# Reshaping an antibody Fv against a STAS domain-containing protein

The starting design is an antibody Fv that sits across loops and neighbouring helices of a STAS domain-containing protein from Gammaproteobacteria. All structures and binding outcomes here come from prediction, not measurement.

Target: MSIEKDEFGEIIAIETNEYQIVRDFTNATISLQGKLRLKSVKEYNPIVEMFDQLIDQEPPVVMLNLRDLRFINSSGINVLSKFLLKVQRKNASQLTVQVSEQYAWQKKVLKSLKRIMPELQLEWDNGA

Starting design: VH: DVQLKQSGPGLVQPSQSLSITCTVSGFSLTSYDVHWVRQSPGKGLEWLGVIDISGGTNYNAAFISRLTISKDNSKSQVFFKMNSLQANDTGIYYCGREGRDNALAYWGQGTSVTVSS VL: DIQMTQTTSSLSASLGDRVTISCRASQDIENYLNWYQQKPDGTVKLLIYYTDNLESGVPSRFSGSGSGTDYSLTISNLEQEDIATYFCQQTYDYPFTFGGGTKLEIK

This is the structural model for those sequences.
Amino acid sequence: MSIEKDEFGEIIAIETNEYQIVRDFTNATISLQGKLRLKSVKEYNPIVEMFDQLIDQEPPVVMLNLRDLRFINSSGINVLSKFLLKVQRKNASQLTVQVSEQYAWQKKVLKSLKRIMPELQLEWDNGA
Amino acid sequence: DVQLKQSGPGLVQPSQSLSITCTVSGFSLTSYDVHWVRQSPGKGLEWLGVIDISGGTNYNAAFISRLTISKDNSKSQVFFKMNSLQANDTGIYYCGREGRDNALAYWGQGTSVTVSS
Amino acid sequence: DIQMTQTTSSLSASLGDRVTISCRASQDIENYLNWYQQKPDGTVKLLIYYTDNLESGVPSRFSGSGSGTDYSLTISNLEQEDIATYFCQQTYDYPFTFGGGTKLEIK
Repeated sequence: MSIEKDEFGEIIAIETNEYQIVRDFTNATISLQGKLRLKSVKEYNPIVEMFDQLIDQEPPVVMLNLRDLRFINSSGINVLSKFLLKVQRKNASQLTVQVSEQYAWQKKVLKSLKRIMPELQLEWDNGA
Repeated sequence: DVQLKQSGPGLVQPSQSLSITCTVSGFSLTSYDVHWVRQSPGKGLEWLGVIDISGGTNYNAAFISRLTISKDNSKSQVFFKMNSLQANDTGIYYCGREGRDNALAYWGQGTSVTVSS
Repeated sequence: DIQMTQTTSSLSASLGDRVTISCRASQDIENYLNWYQQKPDGTVKLLIYYTDNLESGVPSRFSGSGSGTDYSLTISNLEQEDIATYFCQQTYDYPFTFGGGTKLEIK
């Protein structure tokens, strides 16, 4: 695991063999790619820290890009769900999730999340 | 068209190494993971390992001490090497391209391997 | 390792029948369950991915269902070309284990 931080100590990238998470503070976007299959809550702590750092800045738009996230387990879904709920409850940012029709897990999981969070904005690709 | 074509020897002496080359077409090895699976009479289908788009590997722990998977993206080739073959390694070895949700959407034709007694 | 069990190793059915093949995982695999068809000539084809998603080009008489540890493949209106061995596979955690297979024969 490799964790990259900016000059202020904020996490800007997390890289492993199986997944990469990159934060763009200028766009208020967190992009996830690869396969997120971490087994313990402790392993998710750097990811939660990155999410909380973005939320605390209260940008006008928060964007979560999942288009290249090919796998997630229930622990990862829980982390994403908590992040989305925190953004919604803080009510300081518009929230958009960028998704892909290529991955069946995204359609099923996000459909369920949309029922809990009806105002969740989903930005689908063309399935390419 | 997506194709995976396999080469390699069919008859192997005990304790020798097995080498198989999977030559791919219709897709880039920088865009899709390639897996290896074998089929044997005694154990059915067994997942052996994967090489991902970045060249990272994950191996079935039962084989990790004697299995190496590598690739050459520019030649569109994936290489499978397994050392110290024994009779129970007899079977058909497949390479396969990962599709949606980690499923193997495309399979090679298979390489039949017999380890003589 | 996650064990995948197909309790029925062989199944005989008539043309036009509806057959169901079961697969059980030793733990929750969160819908990461695929189905493959292996024809008598040895060729292997993906049928269903992520429990119930039909692969492109696969006839709609194939369907998948299940959740948690219990999964099923259903073939409606059985045809001669469906003579094959059917395997489930989990892709939830390494190693990506397969079931033992169910051989389908036409009686």

H: and L: mark the antibody's heavy and light chains, each numbered sequentially; unprefixed residues belong to the target.

H:Asp33 forms salt bridges with Lys35 and Arg70, H:Glu98 with Lys35, and L:Asp93 with Lys39. CDR-L3 gathers around Arg37, while L:Glu30 and L:Tyr32 follow the stretch from Phe71 to Ser74. H:Asp101 and L:Tyr50 meet the helix carrying Ala104, Trp105 and Lys108. This design is the first template.

## L:Val50, L:Val93 and L:Val94

With valine in place of L:Tyr50, L:Asp93 and L:Tyr94, the predicted effect is strongly negative. The mutant has no reliable placement on the target. Valine is probably too short to reproduce the tyrosines' packing, and can supply neither the salt bridge to Lys39 nor L:Tyr94's hydrogen bonds to Glu18 and Arg37.

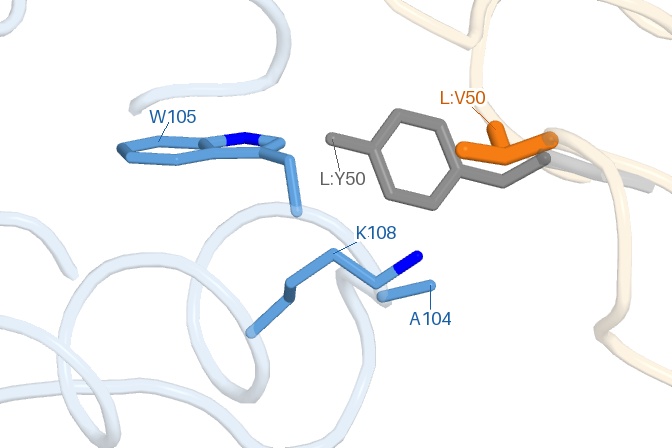
Valine (orange) in place of L:Tyr50 (gray), overlaid on the template's pose, with target residues Ala104, Trp105 and Lys108 (blue). Throughout, dashed lines are the polar contacts of just the one model drawn; the discussion ignores those that don't recur across predictions.

## H:Arg54, L:Leu92 and L:Trp96

This mutant has arginine in place of H:Ser54, leucine in place of L:Tyr92 and tryptophan in place of L:Phe96, and the modelled interface improves. The serine in CDR-H2 has no stable partner, whereas the long arginine forms a salt bridge with Glu15.

Leucine keeps the backbone hydrogen bond to Arg37 but gives up packing against Asn73. Arg37 also loses its contact with position L:96 and its hydrogen bond to L:Tyr94. The new charge pair plausibly outweighs these losses, though it is not tested alone. All three substitutions enter the template.

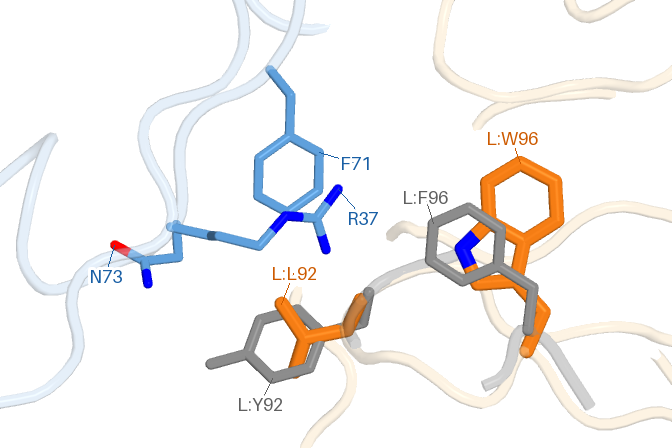
Leucine in place of L:Tyr92 and tryptophan in place of L:Phe96, with Arg37, Phe71 and Asn73.

## H:His100, H:Gln101 and L:Met32

With histidine in place of H:Arg100, glutamine in place of H:Asp101 and methionine in place of L:Tyr32, the modelled interface deteriorates sharply. Histidine adds a hydrogen bond to Gln102 and packing against Tyr103. Next door in CDR-H3, however, glutamine loses the aspartate's hydrogen bonds to the backbone of Ala104 and Trp105. Methionine still touches Phe71 but drops the bond to Ile72's backbone. These anchors seem to matter more than the contacts gained.

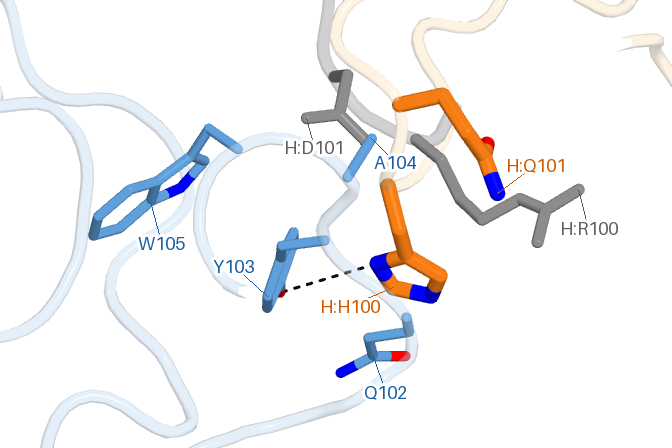
Glutamine in place of H:Asp101 and histidine in place of H:Arg100, with Gln102 through Trp105.

## L:Trp32 and L:Phe96

Tryptophan in place of L:Tyr32, with phenylalanine in place of L:Trp96, has a positive predicted effect. The larger ring in CDR-L1 keeps the Phe71 packing and the hydrogen bond to Ile72's backbone, and also reaches Trp105. The restored phenylalanine lies against Arg37 again.

Elsewhere, H:Asn102 gains hydrogen bonds to Lys35 and the backbone of Arg70, and H:Arg54 meets Gln20, although L:Glu30 leaves Asn73. Either substitution could be responsible, and both are carried forward.

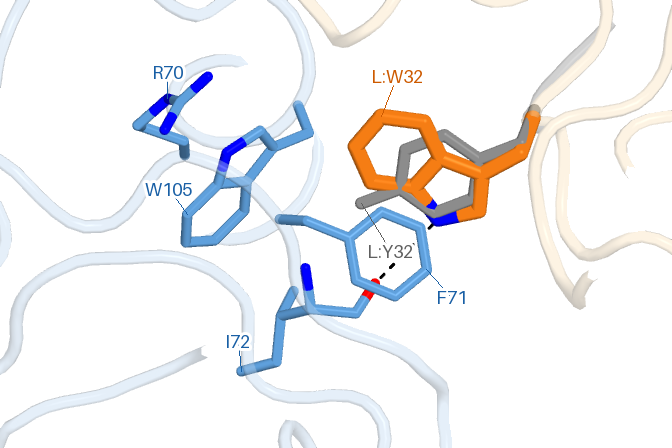
Tryptophan in place of L:Tyr32, with Arg70, Phe71, Ile72 and Trp105.

## L:Gln92 and L:Phe94

In CDR-L3, glutamine in place of L:Leu92 and phenylalanine in place of L:Tyr94 give a negative predicted effect. Glutamine preserves the backbone bond to Arg37. Phenylalanine also stays against Arg37, but loses both the hydrogen bond and the packing with Glu18, making the missing hydroxyl the likelier cause.

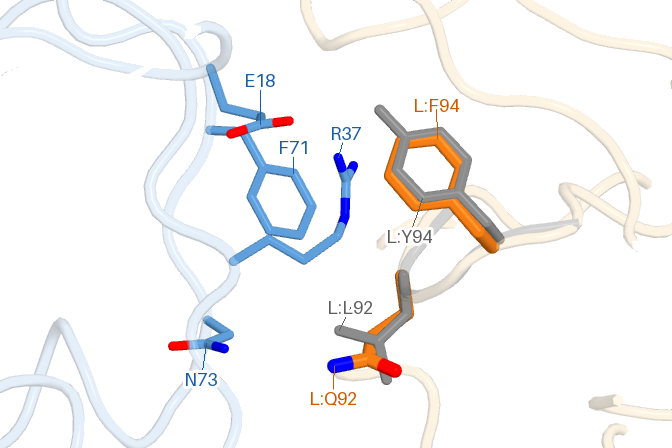
Glutamine in place of L:Leu92 and phenylalanine in place of L:Tyr94, with Glu18 and Arg37.

## L:Ile50, L:Glu52 and L:Gln93

Given isoleucine in place of L:Tyr50, glutamate in place of L:Asp52 and glutamine in place of L:Asp93, the modelled interface deteriorates. Isoleucine only grazes the helix that the CDR-L2 tyrosine covers, and H:Asp101 loses its bond to Trp105. The template's salt bridges from L:Asp52 to Lys108 and from L:Asp93 to Lys39 both disappear, even though glutamate keeps the charge.

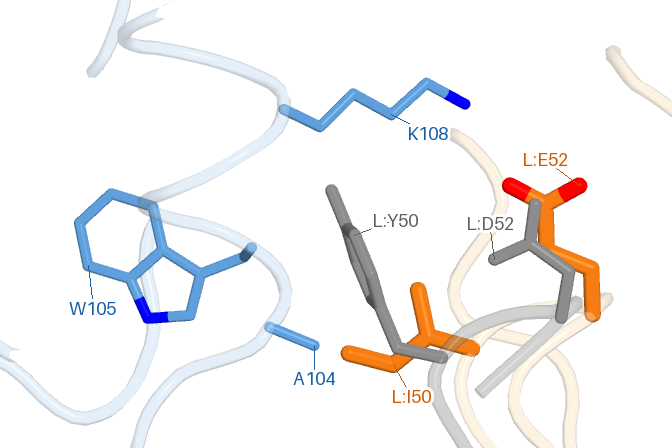
Isoleucine in place of L:Tyr50 and glutamate in place of L:Asp52, with Ala104, Trp105 and Lys108.

## H:Trp102, L:Met49 and L:Gln50

Here we have tryptophan in place of H:Asn102, methionine in place of the framework residue L:Tyr49 and glutamine in place of L:Tyr50. The predicted effect is strongly negative, and no dependable pose emerges. L:Tyr49 hardly meets the target, so suspicion falls on the loss of L:Tyr50's ring and on crowding where the small asparagine meets Lys35, Arg70 and Phe71.

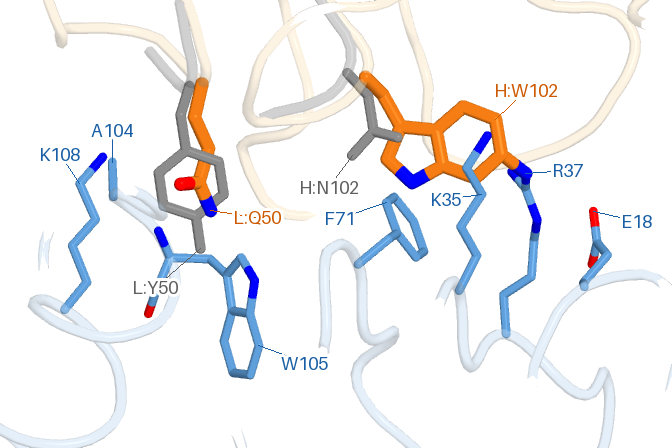
Tryptophan in place of H:Asn102 and glutamine in place of L:Tyr50, with Lys35, Phe71, Trp105 and Lys108.

## H:Ser54, L:Tyr32 and L:Leu96

With serine in place of H:Arg54, tyrosine in place of L:Trp32 and leucine in place of L:Phe96, the modelled interface deteriorates markedly. These positions lose, respectively, the Glu15 salt bridge, the reach to Trp105 and the packing against Arg37. H:Asn102 also releases Arg70 and Phe71, and L:Asp52 releases Lys108. Some starting contacts return, apparently without compensating.

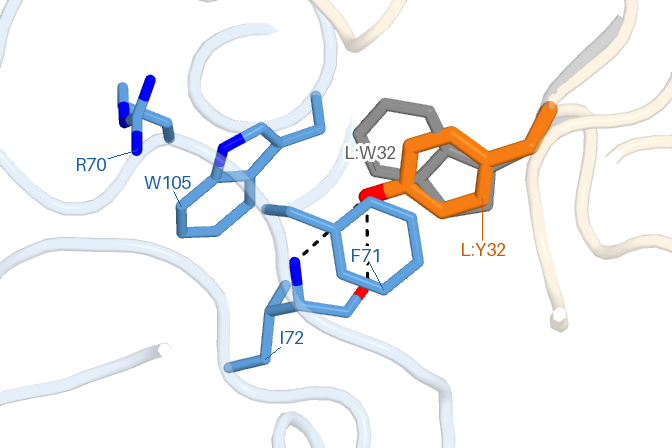
Tyrosine in place of L:Trp32, with Arg70, Phe71, Ile72 and Trp105.

## L:Phe49, L:Asp50 and L:His93

Phenylalanine in place of L:Tyr49, aspartate in place of L:Tyr50 and histidine in place of L:Asp93 have a large negative predicted effect. Position L:49 remains peripheral. Aspartate forfeits the tyrosine's helix packing without pairing with nearby Lys108, and H:Asp101 again loses its bond to Trp105. Histidine, lacking a negative charge, merely brushes Lys39.

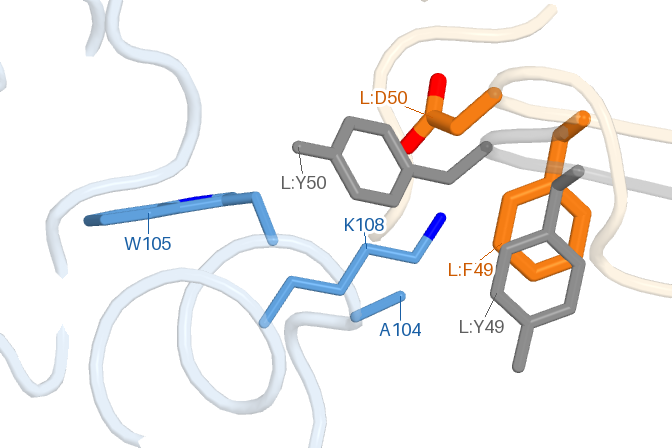
Aspartate in place of L:Tyr50 and phenylalanine in place of L:Tyr49, with Ala104, Trp105 and Lys108.

## H:Asn33, L:Leu30 and L:Phe32

This mutant carries asparagine in place of H:Asp33, leucine in place of L:Glu30 and phenylalanine in place of L:Trp32. The modelled interface deteriorates severely, leaving the pose too uncertain to read. Each substitution removes a polar group, which probably costs the CDR-H1 salt bridges to Lys35 and Arg70 and the CDR-L1 hydrogen bonds to Ser74 and Ile72.

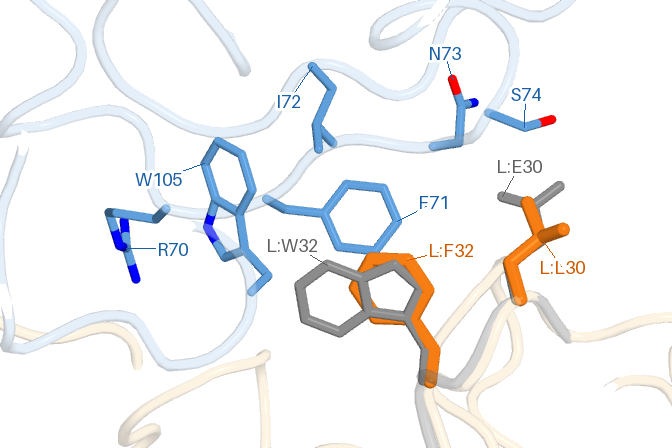
Phenylalanine in place of L:Trp32 and leucine in place of L:Glu30, overlaid on the template's pose, with Arg70 through Ser74 and Trp105.

## H:Phe54, H:Tyr100 and L:Arg32

For phenylalanine in place of H:Arg54, tyrosine in place of H:Arg100 and arginine in place of L:Trp32, the predicted effect is strongly negative. Again the Fv cannot be placed reliably. H:Arg100 only skims Gln102, so the likelier costs are losing the charge that pairs with Glu15 and the ring that spans Phe71 and Trp105.

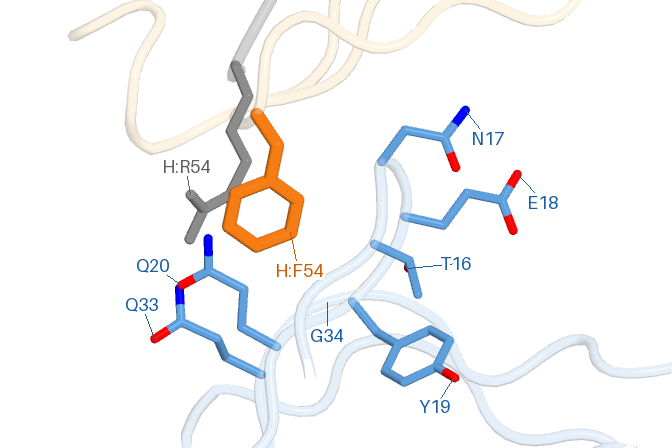
Phenylalanine in place of H:Arg54, with Thr16 through Gln20.

## H:Asn52, H:Leu53 and L:Asp31

With asparagine in place of H:Asp52, leucine in place of H:Ile53 and aspartate in place of L:Asn31, the modelled interface improves. H:Asn52, whose amide can donate a hydrogen bond, engages the backbone of Asn17, a residue the aspartate scarcely reaches. Leucine, like isoleucine, makes little contact with Arg70.

L:Asp31 turns a marginal contact with Lys108 into a salt bridge while L:Asp52 loses its own, so the lysine exchanges partners. The substitutions' shares cannot be separated, and all three join the template.

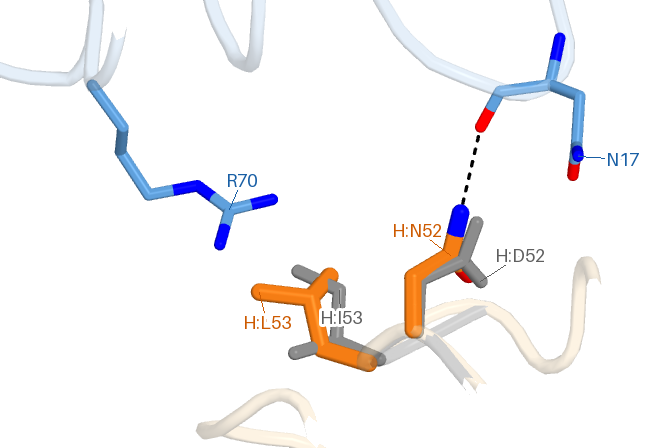
Asparagine in place of H:Asp52 and leucine in place of H:Ile53, with Asn17 and Arg70.

## L:Met31, L:Val32 and L:Glu93

Methionine in place of L:Asp31, valine in place of L:Trp32 and glutamate in place of L:Asp93 produce a negative predicted effect. Glutamate keeps the Lys39 salt bridge, and Lys108, which methionine cannot pair with, returns to L:Asp52. That points tentatively to valine, which retains Phe71 but neither reaches Trp105 nor bonds to Ile72. H:Asn102 also loses its bond to Arg70.

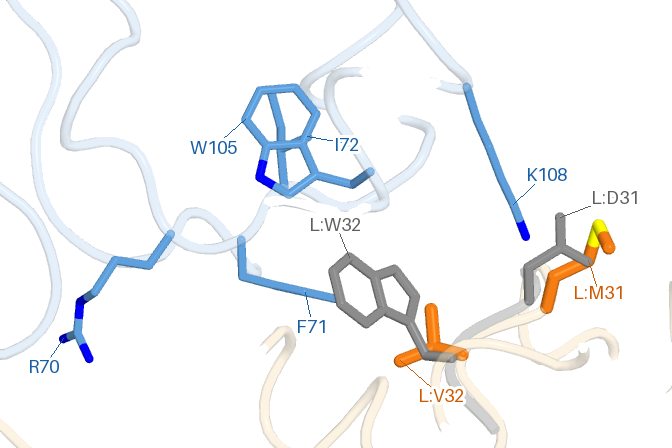
Valine in place of L:Trp32 and methionine in place of L:Asp31, with Phe71, Ile72, Trp105 and Lys108.

## H:Asn56 and H:Pro57

In CDR-H2, asparagine in place of H:Gly56 and proline in place of H:Thr57 have an essentially neutral predicted effect. Asparagine rests against Asn17 and hydrogen-bonds to its backbone, proline loses the threonine's faint contact there, and H:Asn58 gains a bond to Glu18. The contacts do not explain why these additions bring no benefit, and the template stays.

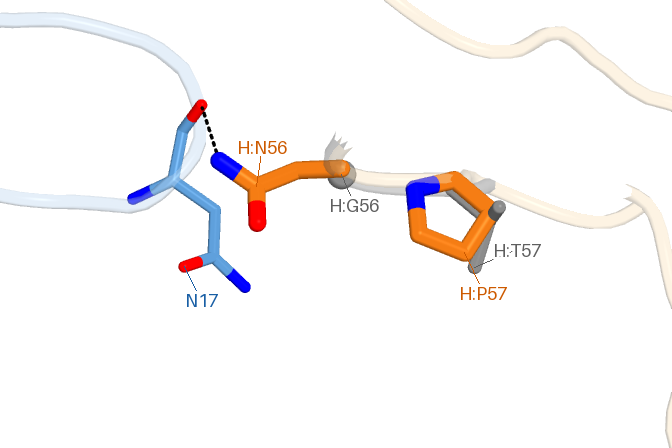
Asparagine in place of H:Gly56 and proline in place of H:Thr57, with Asn17.

## The resulting design

The best design carries H:Asn52, H:Leu53, H:Arg54, L:Asp31, L:Trp32 and L:Leu92. Its modelled interface is greatly improved over the start and is predicted with confidence.

Final design: VH: DVQLKQSGPGLVQPSQSLSITCTVSGFSLTSYDVHWVRQSPGKGLEWLGVINLRGGTNYNAAFISRLTISKDNSKSQVFFKMNSLQANDTGIYYCGREGRDNALAYWGQGTSVTVSS VL: DIQMTQTTSSLSASLGDRVTISCRASQDIEDWLNWYQQKPDGTVKLLIYYTDNLESGVPSRFSGSGSGTDYSLTISNLEQEDIATYFCQQTLDYPFTFGGGTKLEIK

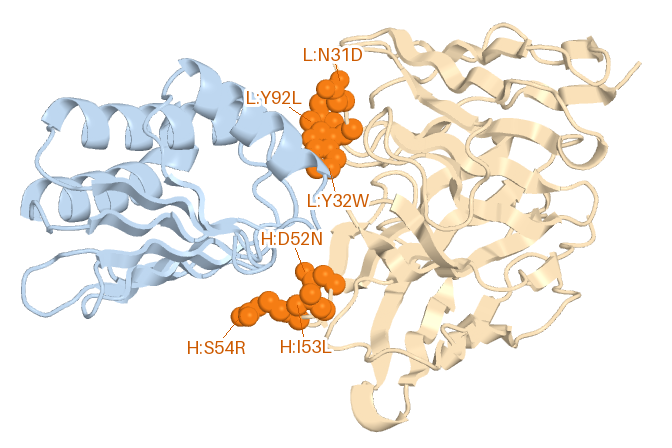
The final complex, with the target pale blue, the binder pale orange and side chains that differ from the start as orange spheres.

## What this target wants

The predictions favor carboxylates facing the target's basic residues: H:Asp33 at Lys35 and Arg70, H:Glu98 at Lys35, L:Asp93 at Lys39 and L:Asp31 at Lys108. The acidic Glu15 suits the long, positive H:Arg54. They also favor polar side chains that engage the target's backbone, namely H:Asp101, H:Asn102, H:Asn52 and L:Glu30.

Light-chain aromatics supply much of the modelled packing: tryptophan at L:32 across Phe71 and Trp105, tyrosine at L:50 against the helix, tyrosine at L:94 for Glu18 and Arg37, and phenylalanine at L:96, where neither tryptophan nor leucine holds Arg37.

Because every mutant combines substitutions, these preferences remain inferences. Together, the predictions argue against trading those rings for aliphatic or charged side chains, neutralizing the paired acids, or giving up hydrogen bonds to the target's backbone.